User: What is the target, and where does the minibinder sit on it? These are the starting sequences.

Target: MAVEKLYDDAWNQGDAGMLSSFFTPDAVIINPHGEVVEGRDEFKDLMGSLFLSRFKGSIHESKILRIHFLQGGVAVVDGEATVTEMSEQGDRSVTVVRFTDVMVKDSGRWLISDTRAYVFAPNQQS

Binder: MNYERELAALSAAQQRRVLEFLKKQPGLPKFFRRQIDRALAQVDRGEPLTDSQINVIAQVAEALAVIQGMREALRRLFARLRGDPPAAQ

Reply: It is a bacterial SgcJ/EcaC family oxidoreductase. The site spans a strand carrying Glu35 to Val37, a helical stretch from Glu42 to Leu52, and loop residues including His33, Ser53 and Arg54. Every structure and binding outcome here is a computed prediction, not a measurement.

User: What about K30N + A63Q + I67L? Binder Lys30 grazes target Glu42, Ala63 grazes target Ser49 and Ser53, and Ile67 rests against target Ser49 and Leu52.

Reply: This candidate is expected to reduce affinity sharply. No reliable binding arrangement emerges, and no single mutation can be blamed.

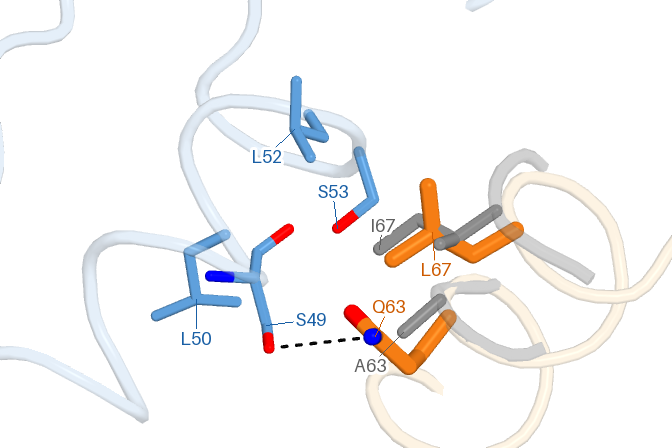
I67L and A63Q near target Ser49, Leu50, Leu52 and Ser53, with old side chains gray, new ones orange and target residues blue. The close-ups each come from a single predicted structure, whose polar contacts are dashed; a bond that most other predictions lack is treated as absent in the text.

User: And I67D alone, replacing that same loop isoleucine?

Reply: It is expected to enhance affinity and becomes the parent sequence. Asp67 makes no lasting contact. Binder Glu62 gains a salt bridge to target Arg54, while binder Arg71 loses one to target Glu88, so the benefit may be indirect.

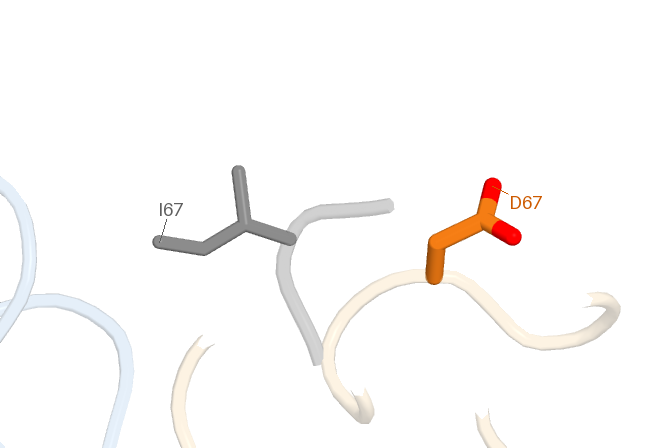
I67D, with the old binder overlaid on the new pose and no target residue close enough to draw.

User: S52G + V56T + A73R? In the binder's fourth helix, Ser52 meets target His33 and Val56 meets target Glu35. Ala73 makes no lasting contact.

Reply: Affinity is expected to rise, and all three enter the parent sequence. Gly52 only brushes target His33 and Glu35, and Arg73 stays unengaged. Thr56 keeps the packing and adds a hydrogen bond to target Glu35. A valine-sized side chain with a hydroxyl plausibly suits that carboxylate, though its contribution is not isolated.

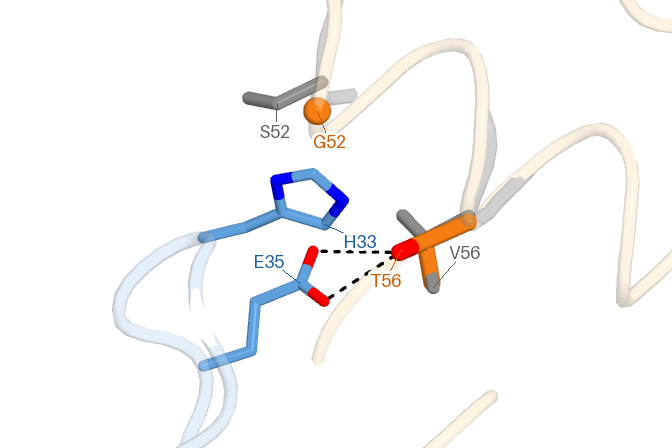
V56T and S52G beside target His33 and Glu35.

User: D37A + I54L + V66L? Of these binder residues, only Val66 touches the target, at Ser53.

Reply: Expected affinity is about the same, so the parent sequence stays. Leu66 reaches target Leu52 as well as Ser53, without evident benefit, and the other two remain unengaged.

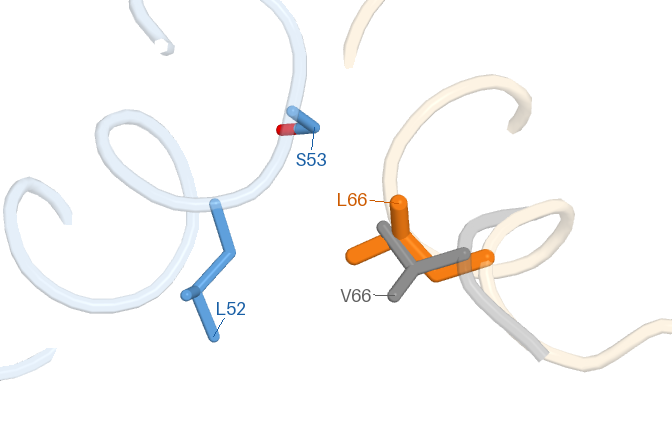
V66L beside target Leu52 and Ser53.

User: P29K + N55T + A58I? The binder's loop residue Pro29 lies against target Asp45, Leu46 and Ser49. Its Asn55 hydrogen-bonds to target Arg54, which its Ala58 grazes.

Reply: A large drop in affinity is expected. Lys29 only skims target Asp45 and Ser49, Thr55 loses the hydrogen bond, and Ile58 makes no lasting contact. Binder Phe32 also leaves target Leu50. These losses may outweigh a new salt bridge from binder Glu4 to target Arg54.

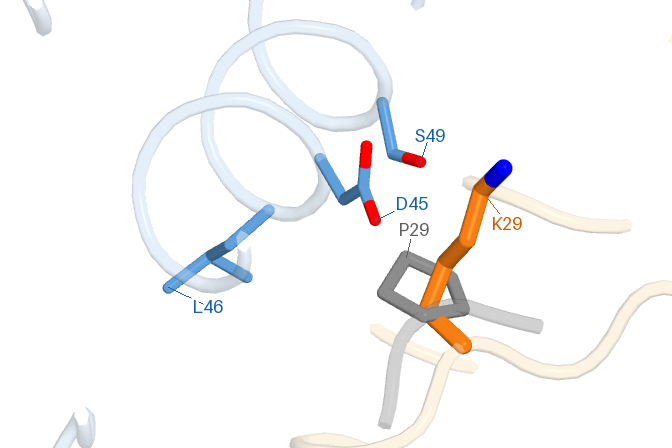
P29K with target Asp45, Leu46 and Ser49.

User: N55D + D84V + A88D? That changes the same asparagine and two binder tail residues with no regular contacts.

Reply: The candidate is expected to leave affinity essentially unchanged and is not kept. Asp55 forms a salt bridge with target Arg54 and a hydrogen bond with target His33. The tail positions remain free.

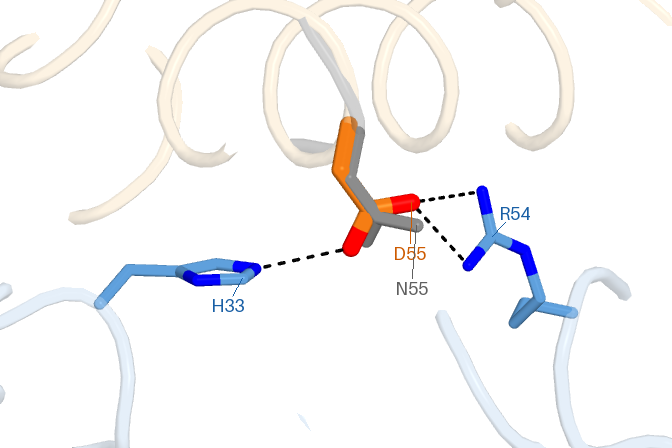
N55D with target His33 and Arg54.

User: Q89L, at the binder's C terminus, where glutamine has no lasting contact?

Reply: Little change in affinity is expected. Leucine finds no partner either, so the parent sequence stands.

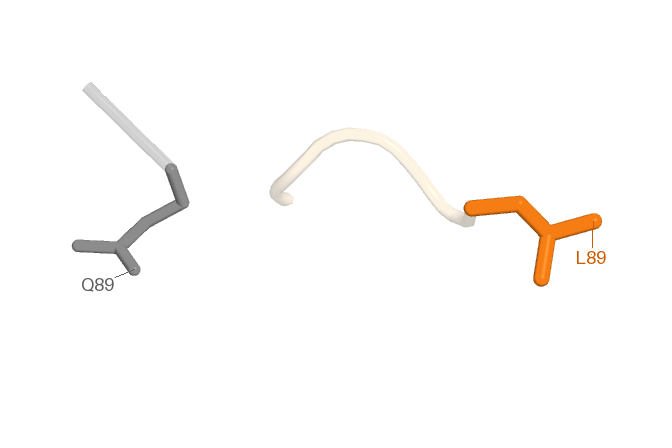
Q89L, with the old binder overlaid on the new pose and no target residue near enough to draw.

User: A63E? This alanine in the binder's fourth helix lightly touches target Ser49 and Ser53.

Reply: It is expected to reduce affinity greatly. Glu63 hydrogen-bonds to both serines, but binder Asn55 and Glu62 lose their bonds to target Arg54. The longer side chain probably shifts the helix, which would also fit the earlier result with glutamine here.

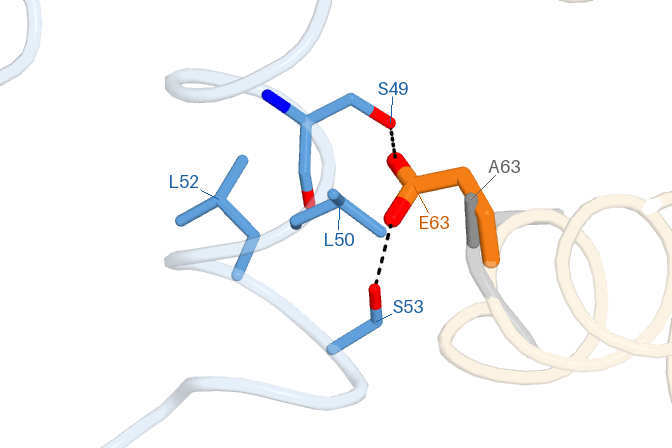
A63E among target Ser49, Leu50, Leu52 and Ser53.

User: M1E + P29N + Q59D? Binder Met1 grazes target Glu88, Pro29 meets target Asp45, Leu46 and Ser49, and Gln59 lies against target Leu50 and Arg54.

Reply: Expected affinity holds roughly level, and the parent sequence remains. Asn29 keeps target Asp45 and hydrogen-bonds to Ser49, so proline is not indispensable. Asp59 forms a salt bridge to target Arg54 as binder Glu62 loses its own, and binder Phe32 leaves target Leu50. Gains and losses may cancel.

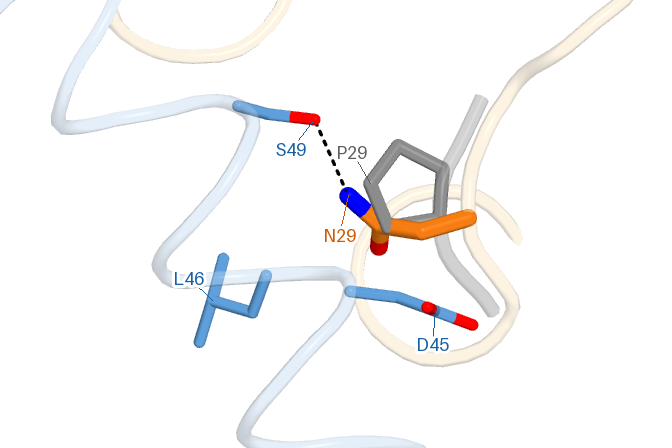
P29N with target Asp45, Leu46 and Ser49.

User: N55D by itself, where asparagine hydrogen-bonds to target Arg54?

Reply: No appreciable change in affinity is expected, so it is not adopted. Asp55 again pairs with target Arg54 and His33. The cost of shedding water from a charged group may offset those bonds.

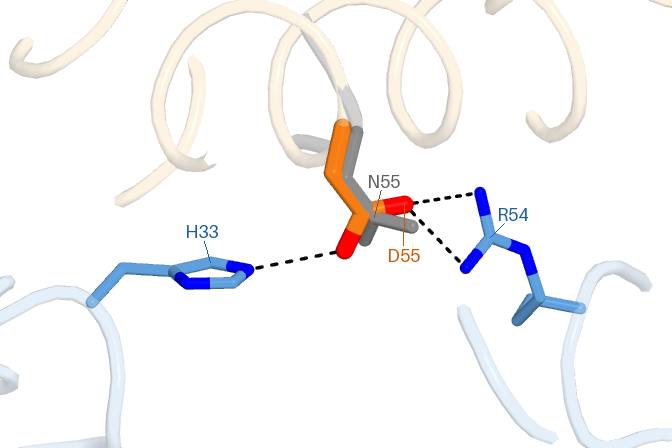
N55D beside target His33 and Arg54.

User: Q35Y + Q59Y + E62K? Binder Gln35 touches target Glu35, Gln59 touches target Leu50 and Arg54, and Glu62 forms a salt bridge with that arginine.

Reply: Together they are expected to reduce affinity substantially. Tyr35 stays on target Glu35, Tyr59 trades target Leu50 for Ser53, and Lys62 pairs with target Glu88. Binder Asn55 loses its bond to target Arg54, and binder Phe31 loses target Val36 and Glu42. Added bulk and reversed charge may unseat the binder.

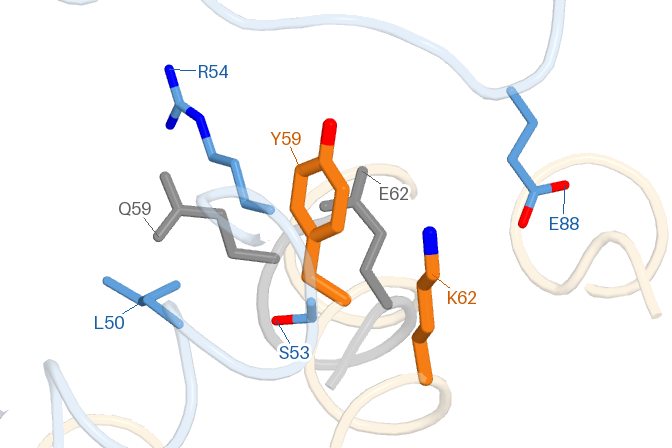
Q59Y and E62K with target Leu50, Ser53, Arg54 and Glu88.

User: F31L + N55R + V66F? Phe31, in the binder's third helix, nestles among target Glu35, Val36, Val37, Glu42 and Leu46. Binder Asn55 bonds to target Arg54, and Val66 meets target Ser53.

Reply: Expected affinity falls steeply, with no dependable pose. Lost ring packing or repulsion between binder Arg55 and target Arg54 could contribute, but this candidate cannot separate them.

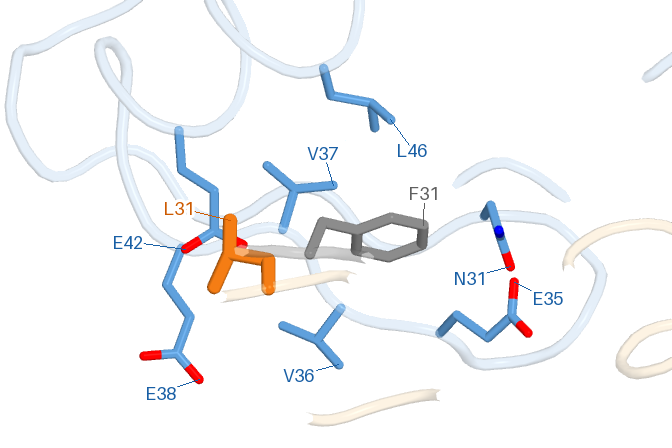
F31L overlaid on the earlier pose, with target Glu35, Val36, Val37, Glu42 and Leu46.

User: What about F31L alone, in that same pocket?

Reply: This one mutation is expected to reduce affinity drastically, again leaving the binding arrangement uncertain. Leucine is hydrophobic too, but probably cannot span the target's strand and helix as the flat ring does.

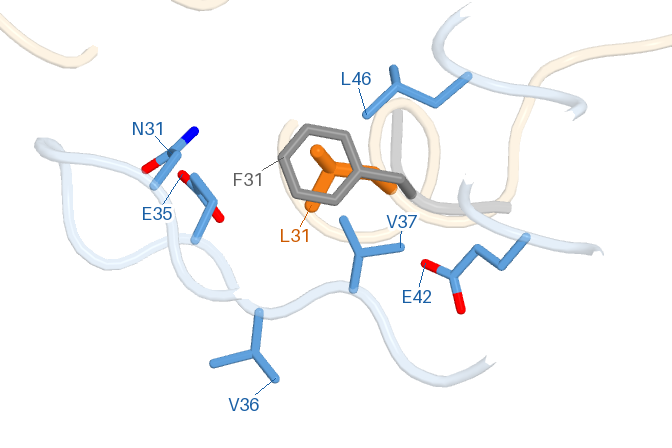
F31L near target Glu35, Val36, Val37, Glu42 and Leu46.

User: E4D + F32L + Q53M? Binder Phe32 covers target Leu46 and Leu50, while Glu4 brushes target Arg54 and Gln53 brushes target Glu35.

Reply: A severe loss of affinity is expected, and no credible pose appears. Reduced coverage of the target's leucines is a plausible cause, although F32L is not isolated.

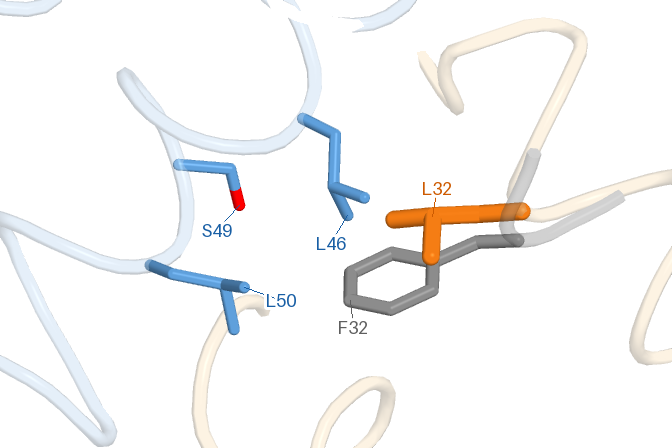
F32L overlaid on the earlier pose, with target Leu46, Ser49 and Leu50.

User: Q35Y + T56E + A58Y? Binder Gln35 and Thr56 both contact target Glu35, and Ala58 grazes target Arg54.

Reply: These are expected to reduce affinity markedly, and the binder has no reliable placement. Glu56 would put a negative charge beside target Glu35, though either tyrosine could also interfere.

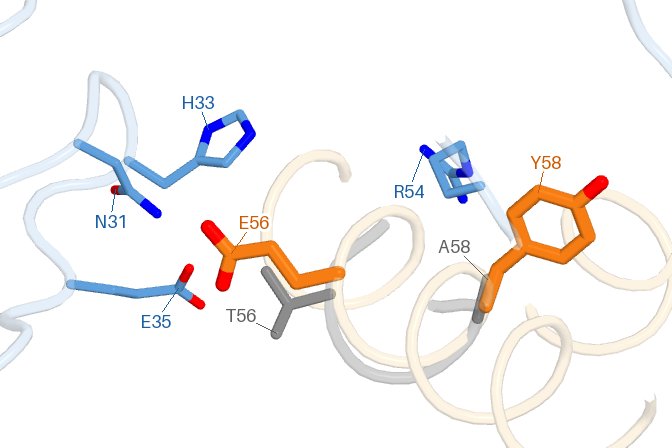
T56E and A58Y overlaid on the earlier pose, with target Asn31, His33, Glu35 and Arg54.

User: F31L + R38F + G52A? Besides the pocket phenylalanine, this changes binder Arg38, which skims target Glu35, and Gly52, which skims target His33 and Glu35.

Reply: Much weaker affinity is expected, without a trustworthy pose. F31L does that alone, so little can be learned about the other two.

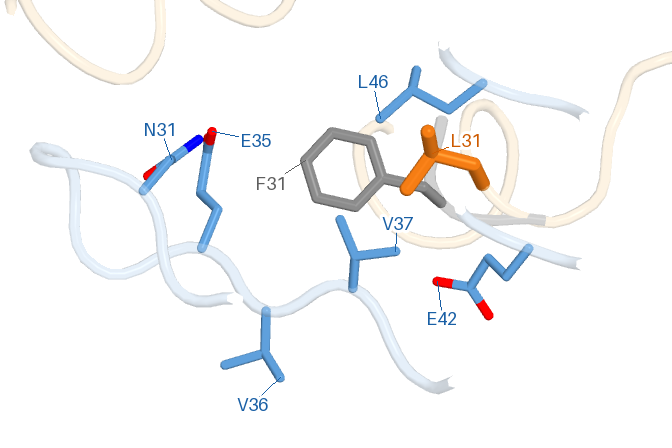
F31L overlaid on the earlier pose, with target Glu35, Val36, Val37, Glu42 and Leu46.

User: Which design comes out best?

Reply: The parent sequence carrying S52G + V56T + I67D + A73R. It has a confidently modelled interface and is expected to enhance affinity over the start.

Final binder: MNYERELAALSAAQQRRVLEFLKKQPGLPKFFRRQIDRALAQVDRGEPLTDGQINTIAQVAEALAVDQGMRERLRRLFARLRGDPPAAQ

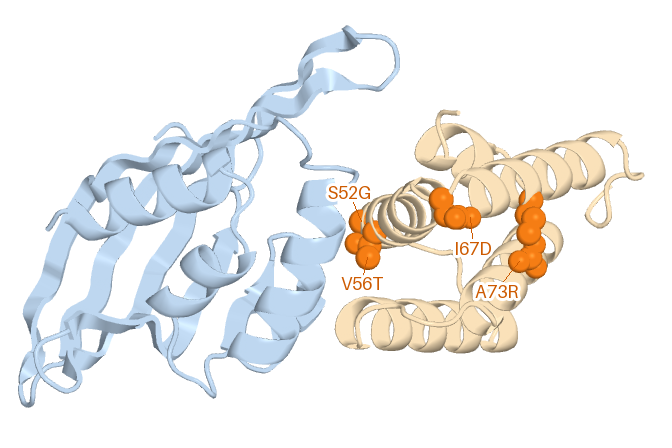
The final complex, with the target pale blue, the binder pale orange and changed side chains as orange spheres.

User: What does this target want from a binder?

Reply: The predictions most clearly favor an aromatic ring at binder position 31, between the target's strand and helix. Binder Phe32 on target Leu46 and Leu50 looks worth keeping, on less direct evidence. Binder Arg34 bonds to target Glu42 and the Val36 backbone, but is never varied.

Along the binder's fourth helix, they favor a small hydrogen-bond donor at 56 for target Glu35, a small side chain at 63, and amide or acidic partners for target Arg54 at 55, 59 and 62. Aspartate is preferred to isoleucine at 67, while the tail appears tolerant.

They argue against leucine at binder position 31 and glutamate at 63 and, more tentatively, against positive charge near target Arg54 or negative charge facing target Glu35. Extra contacts alone do not ensure higher predicted affinity, especially when existing ones are displaced.